# Designing a nanobody against a Rap1a domain protein

The surface this nanobody covers is built from helices and loops, with a hydrophobic patch lying beside a group of charged and polar side chains. It belongs to a Rap1a immunity protein domain-containing protein from Halieaceae.

Target sequence: MNRLIIAAAWLFASISTQAALTVDGYRDMQAKHGEDNEVLEIQVGMYVDGLLDGLFMISRDLPEEKRGWCIPDDEEITLDLALELFKEELSVRNAEYTEFSELGIQVPFSLVMVDALQRHYPCKS

Starting nanobody: QVQLQESGGGLVQAGGSLRLSCAASERDDSILLMGWFRQAPGREREFLAQIELFTSSTYYAESVKDRTTISRDNAKNTVYLEMNNLNADDTGIYFCAALKITKGRYRELVLYWGQGTQVTVSS

Computed backbone of the complex, before any changes:
């Protein structure tokens, strides 16, 4: 495995976006590196941990009707669970995300994560 | 229903620059990102650039990133496309697009298109 190519790809993706991870960026990294890429999994994990920390910290200060999700007090959203929900959300809307990708539109990873949380943890109202 | 209005197209000399504007018809906080596309005669619509309205994060097509800038006016849902060093291959119809999240029982992403503005690059 060429470590310089992997490092350049990550650095290039970071420089290119200079912001958040996108759905296409995530899919591209998975397609290129497969299941044996621990460095990629760590980088995605660090991004998702930061994203979840921010989302949950902000949601604590919002009234229930504005949060959009309601996580039971006895449930913890782990990294693995969050990624599972994210992948499920992509699958549910596969046709839409395929259309956006073919057009070149870069959908933020965070937008899909929010949609996944809201679908899986609806608030009672 | 968001309405998008492009402006700034027209005839431009090769080597020159263009500056296009796209205004959404009203302030609509459910618009997540806006972008620019173009379509040359006989070709498929090509992505150029996008900007996320909440974060101002930008993305550019690799083929144009060295000479293209997308920006926004924070006071309005207006985005701009600047492109420098134009050549004949840049001739085409330039479209603005907006990706909006719809309100309802389930959130859905819907893509809206402007009417397009013609840009013609003369040699």

All structures and changes in binding described here come from computation, not measurement. Numbering runs sequentially along each chain and follows no antibody scheme. Target residues are always marked "target", and all others are the nanobody's. Each candidate is made from the baseline, the best design so far.

## E52→L, Y59→I, E108→Y

In CDR2, E52 grazes target P108, while Y59 contacts target T22 and Q106 and hydrogen-bonds to the backbone of target A20. E108 in CDR3 brushes target R93. What does replacing all three do?

Prediction: The combination is expected to be neutral. L52 packs against target P108, but I59 keeps only target Q106, so gains and losses may cancel.

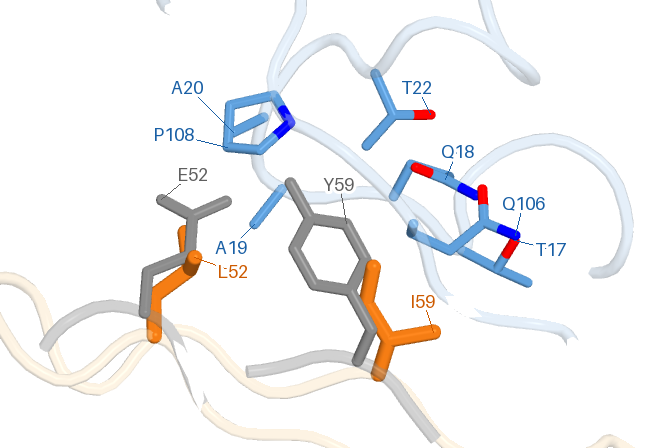
Y59→I and E52→L near target T22, Q106 and P108, with old side chains gray, new ones orange and target residues blue. Each close-up shows one of several predicted models, with close polar atoms joined by dashes; some don't hold up in repeat predictions, and the text doesn't count them.

## I101→L, R105→P

Within CDR3, I101 only grazes target D115, and R105 makes no lasting contact. Do these positions matter?

Prediction: This candidate is a better predicted binder and becomes the baseline. L101 lightly touches target R93 and D115, and P105 has no steady partner, so contacts explain little. Proline may stiffen the loop.

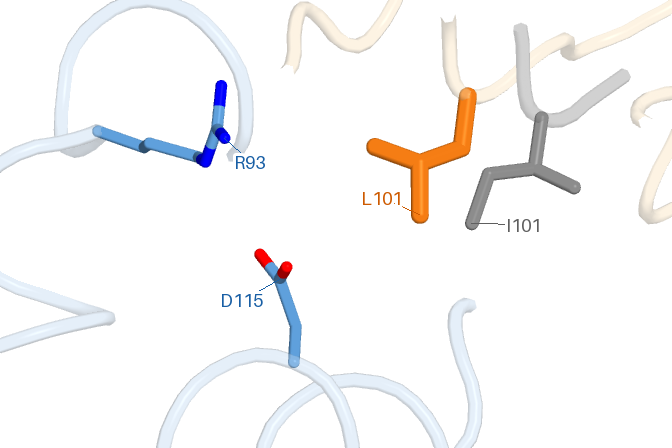
I101→L beside target R93 and D115.

## Q50→E, Y59→L, L99→I

Q50 in CDR2 hydrogen-bonds to the backbone of target Q106, a residue Y59 also touches. L99 in CDR3 rests on target F100. How do an acid and two aliphatic replacements fare?

Prediction: The model finds binding much less likely and cannot place the nanobody reliably. Glutamate lacks glutamine's hydrogen-bond donor, which is one possible cause.

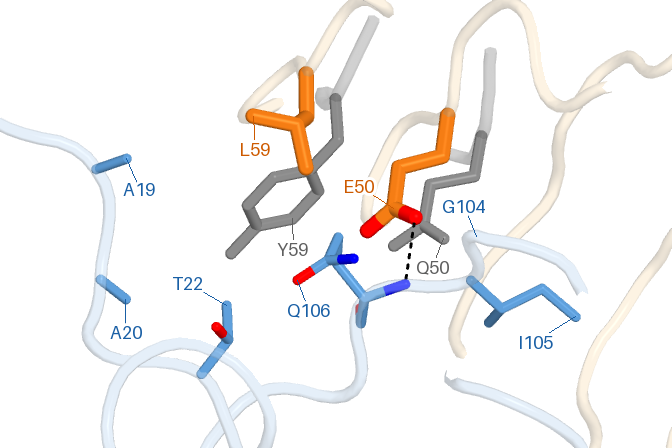
Q50→E and Y59→L near target I105 and Q106.

## L101→E, R107→E, L111→K

L101 brushes target R93 and D115, R107 forms a salt bridge with target D115, and L111 in CDR3 lies against target I105. What happens when their charges change?

Prediction: The result is a poorer predicted binder. K111 pairs with target E99, but both new glutamates sit near target D115, where repulsion probably outweighs that gain.

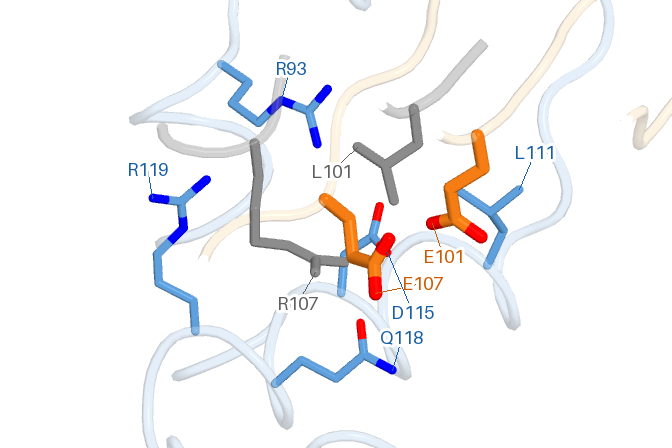
R107→E and L101→E around target D115.

## L32→V, L109→T, L111→H

L32 in CDR1 meets target L111. In CDR3, L109 covers target Y97 and F100, and the nanobody's own L111 touches target I105. Do smaller or more polar residues suit these sites?

Prediction: They are predicted to be strongly deleterious together. No reliable complex emerges, plausibly because too much hydrophobic packing is removed.

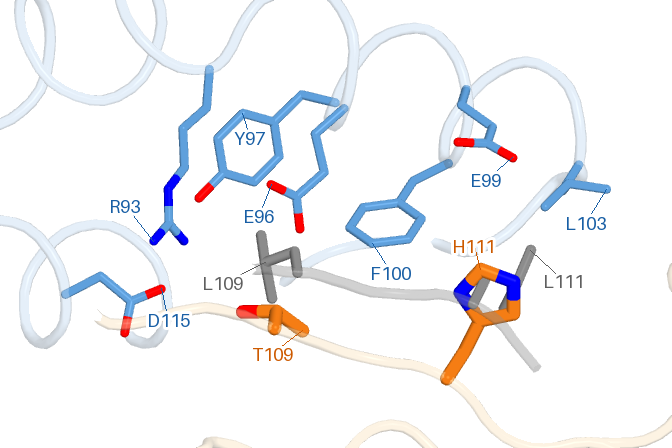
L109→T and L111→H near target Y97, F100 and L103.

## S30→N, L32→F, Y59→N

S30 in CDR1 has no steady partner, L32 touches target L111, and Y59 touches target Q106. What follows when CDR1 gains a ring and CDR2 loses one?

Prediction: The design is predicted to bind better, and all three substitutions carry forward. F32 and N59 keep the same partners, while R107 gains packing with target D115. The phenyl ring may fit more fully, though its effect is not isolated.

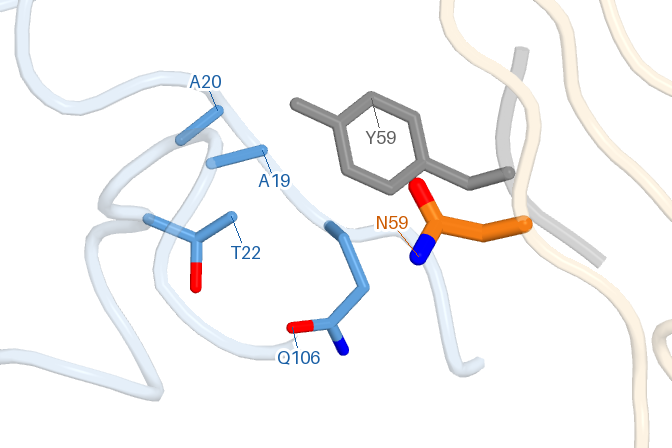
Y59→N near target T22 and Q106.

## L33→F, R107→M, L111→R

L33 in CDR1 contacts target I105, L111 contacts target F100 and I105, and R107 bonds with target R93, D115 and Q118. Can the positive charge move as position 33 grows?

Prediction: By the model, this candidate is far less likely to bind, and its placement is uncertain. Losing a salt bridge and putting charge on a hydrophobic patch could both contribute.

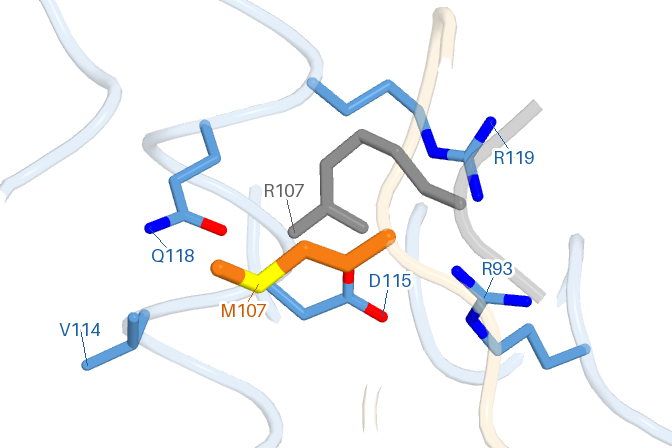
R107→M laid onto the earlier design's pose, near target D115 and Q118.

## F32→W, E52→D, L109→W

F32 lies against target L111, E52 against target P108, and L109 against target R93, Y97, F100 and L111. What do two tryptophans and a shorter acid bring?

Prediction: The nanobody is predicted to bind worse. W109 adds contact with target E96 and a hydrogen bond to target Y97, but D52 scarcely reaches target P108, and R107 loses packing with target D115. The added bulk may disturb neighboring contacts.

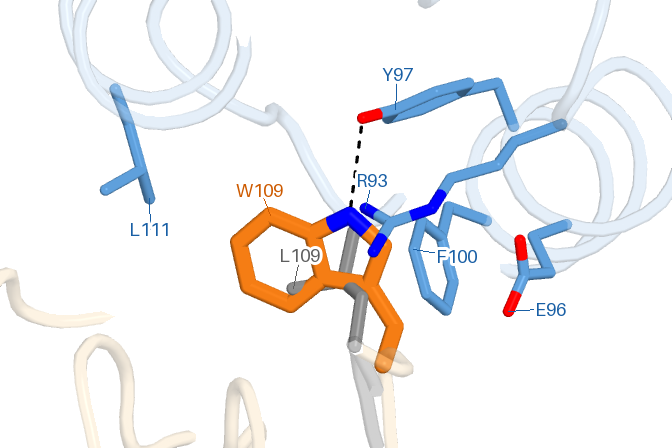
L109→W among target E96, Y97 and F100.

## N59→L, R107→H, L111→F

N59 touches target Q106, R107 pairs with target D115, and L111 meets target F100 and I105. How do leucine and two rings compare?

Prediction: They make a poorer predicted binder. L59 keeps its partner, F111 also reaches target L103, and H107 hydrogen-bonds to target R93 and D115. These contacts may not repay the lost salt bridge.

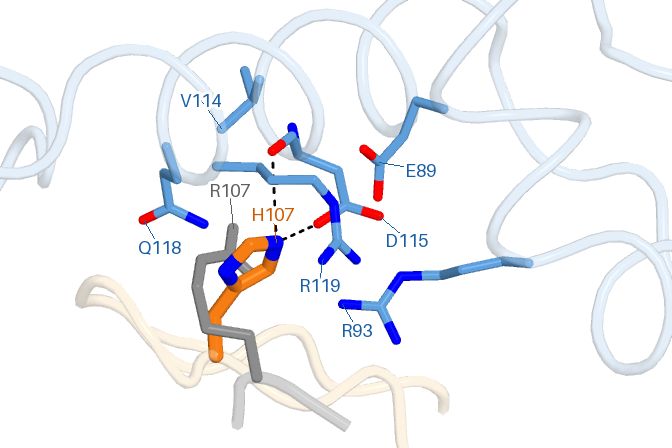
R107→H near target R93, D115 and Q118.

## N59→Y, L101→I

N59 rests on target Q106 and L101 on target D115. What if both revert to their starting residues?

Prediction: The reversal is predicted to be deleterious. Y59 still meets target Q106, but I101 and R107 both lose packing with target D115. Isoleucine's branch near the backbone may fit this loop less well.

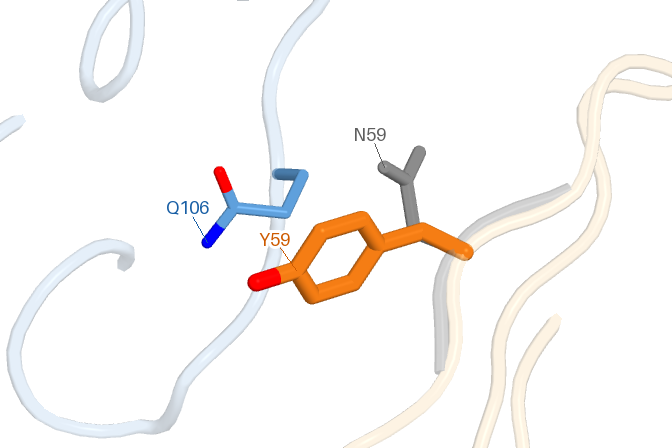
N59→Y beside target Q106, with the old binder laid onto the new pose.

## L101→D, R107→E, L111→E

L101 and R107 both contact target D115, while L111 covers target F100 and I105. How does this surface receive three acids?

Prediction: Binding becomes much less likely in the model, which finds no dependable arrangement. Repulsion from target D115 and the cost of burying charge are plausible reasons.

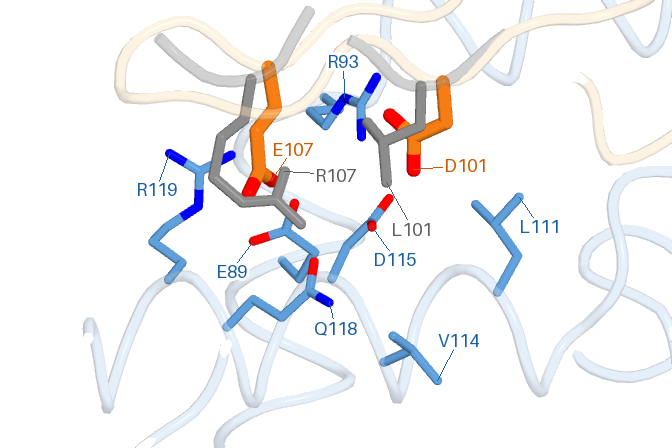
R107→E and L101→D near target R93 and D115.

## L101→R, R107→N

L101 leans on target D115, while R107 supplies the salt bridge to it and a hydrogen bond to target Q118. Can the arginine change places?

Prediction: Modelled binding is about unchanged, and the baseline stays. R101 takes over the salt bridge, and N107 hydrogen-bonds to target D115 and Q118, suggesting that either position can deliver the charge.

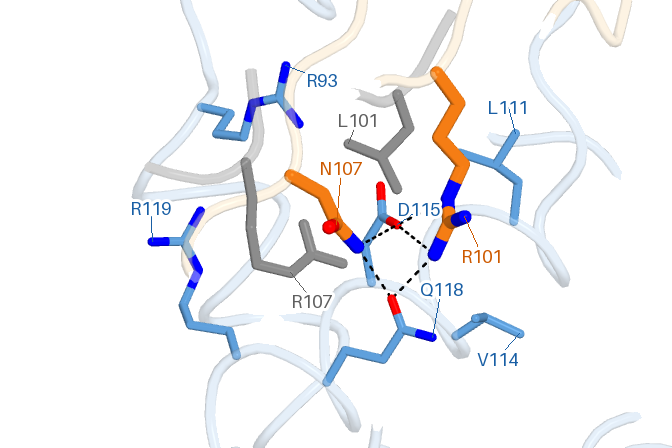
R107→N and L101→R around target D115 and Q118.

## Q50→M, E108→W

Q50 hydrogen-bonds to the backbone of target Q106, and E108 grazes target R93. What if both become hydrophobic?

Prediction: This is a far poorer predicted binder. M50 meets target I105 and W108 meets target R93, but the backbone bond and R107's salt bridge disappear. The new packing seems a poor trade for those polar links.

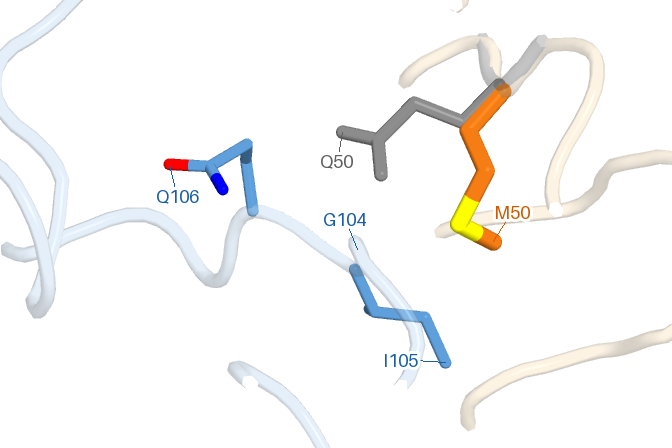
Q50→M beside target G104, I105 and Q106.

## N59→Y, Y106→P, L109→P

N59 touches target Q106, Y106 in CDR3 has no stable contact, and L109 lies among target R93, Y97, F100 and L111. What do a restored tyrosine and two more prolines do?

Prediction: The set is predicted to be beneficial and becomes the baseline. Y59 keeps the same partner, P106 reaches target D115 and R119, and P105 now meets target G68 and Q118. P109 retains the hydrophobic contacts, and its backbone hydrogen-bonds to target R93. The prolines may hold CDR3 in a complementary shape.

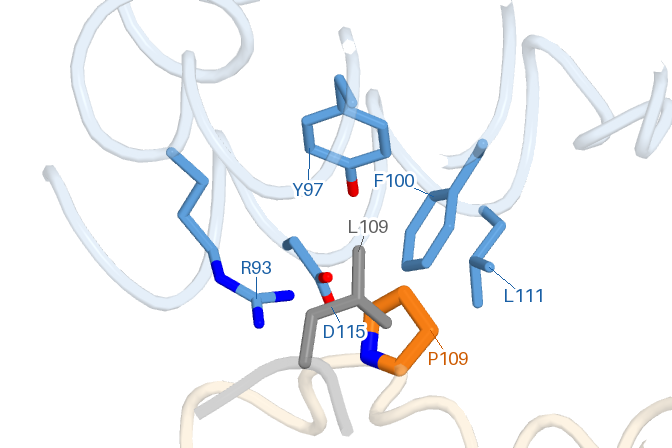
L109→P among target R93, Y97 and F100.

## L101→I, P105→I, P109→L

L101 contacts target L111, P105 contacts target G68 and Q118, and P109 contacts target R93, Y97, F100 and L111. How do these branched replacements perform?

Prediction: This candidate is less likely to bind, by the model. I101 keeps its partner, but I105 loses target G68, L109 loses target R93 and L111, and P106 loses its packing. R107 regains a salt bridge, so loop shape may matter more here than charge pairing.

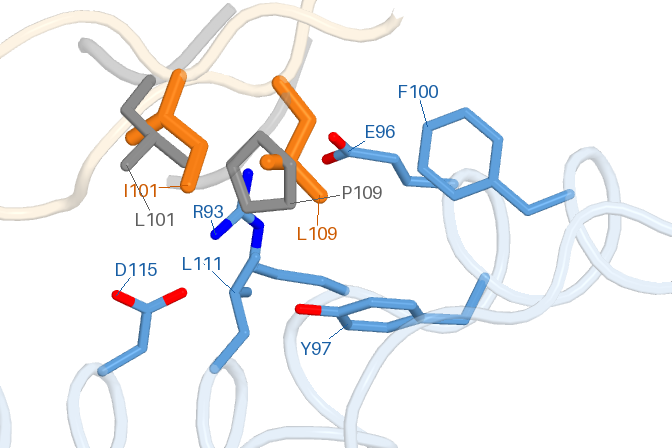
P109→L and L101→I near target Y97, F100 and L111.

## L33→V, L99→I, V110→I

L33 sits on target I105, L99 sits on target F100, and V110 in CDR3 brushes target R93. Are similar aliphatic residues interchangeable here?

Prediction: The design is predicted to bind much worse. I99 touches target F100 and I105, but V33 and I110 have no steady contact, and P106 loses its packing. Valine may be too short at position 33.

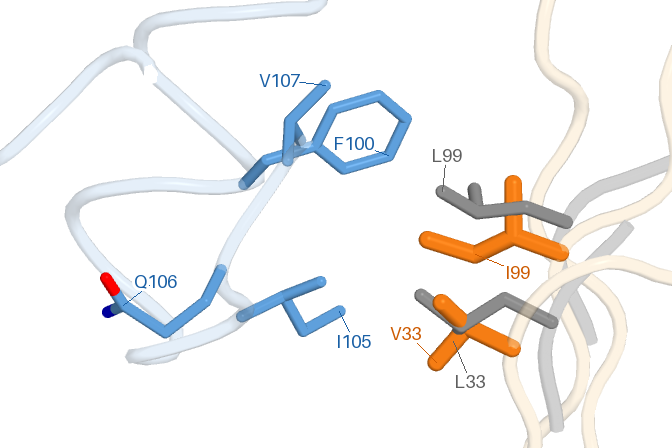
L99→I and L33→V near target F100 and I105.

## Y59→Q, L101→V, L111→V

Y59 meets target Q106, L101 meets target L111, and the nanobody's L111 meets target I105. What does trimming all three do?

Prediction: A strongly deleterious effect is predicted. Each position keeps its partner, so direct contacts do not explain it. Losses at F32, P105 and P106 suggest a wider shift in fit.

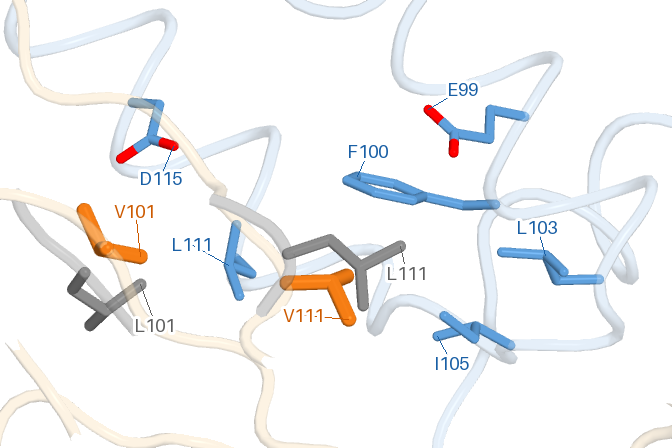
L111→V and L101→V near target F100, I105 and L111.

## Y59→V, L101→V, P109→N

Y59 and L101 touch target Q106 and L111 respectively, while P109 nestles against target Y97, F100 and L111. How do two valines and an amide fare?

Prediction: The model rates binding far less likely. The valines keep their partners, but N109 hydrogen-bonds to target E96 and leaves target Y97 and L111. P105 and P106 also lose contacts, perhaps because the loop rearranges.

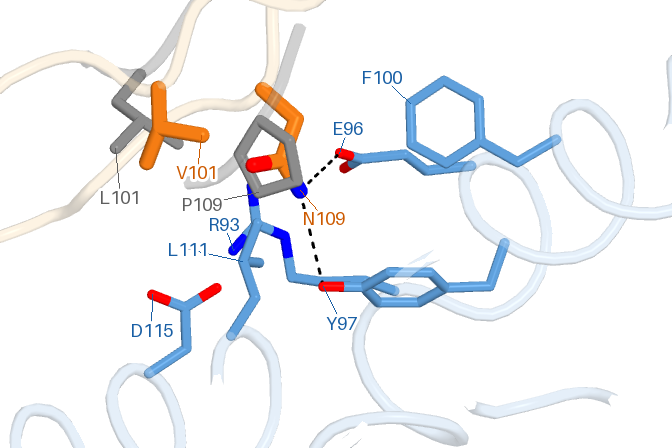
P109→N and L101→V near target E96, Y97 and L111.

## What this target wants from a binder

The best design overall carries S30→N, L32→F, I101→L, R105→P, Y106→P and L109→P. It is a far better predicted binder than the start, with a confidently modelled interface.

Final nanobody: QVQLQESGGGLVQAGGSLRLSCAASERDDNIFLMGWFRQAPGREREFLAQIELFTSSTYYAESVKDRTTISRDNAKNTVYLEMNNLNADDTGIYFCAALKLTKGPPREPVLYWGQGTQVTVSS

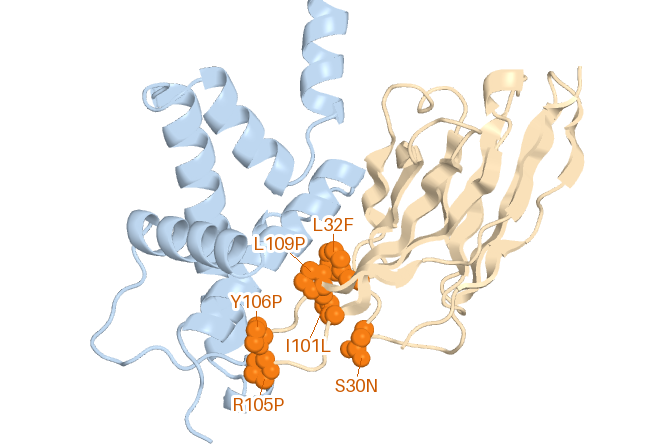
The final complex, with the target pale blue, the binder pale orange and side chains that differ from the start as orange spheres.

The predictions favor hydrophobic cover for the target's nonpolar patch. F32 and L101 meet target L111, L33 and the nanobody's L111 meet target I105, and L99 meets target F100. Framework residues F37, F47 and W113 cover the stretch from target L103 to I105. Beside this patch, the favored design keeps glutamine at 50 to bond with the backbone of target Q106, while both tyrosine and asparagine appear at 59 in improved candidates.

In CDR3, the predictions favor prolines at 105, 106 and 109, where close packing combines with backbone hydrogen bonds from R107 to target Q118 and from P109 to target R93. A salt bridge to target D115 appears optional, since the best design lacks one.

The predictions disfavor acids at 101 and 107, polar or charged residues at 109 and 111, and swapping interface leucines for valine or isoleucine. Because every candidate combines substitutions, these preferences for individual positions remain inferences.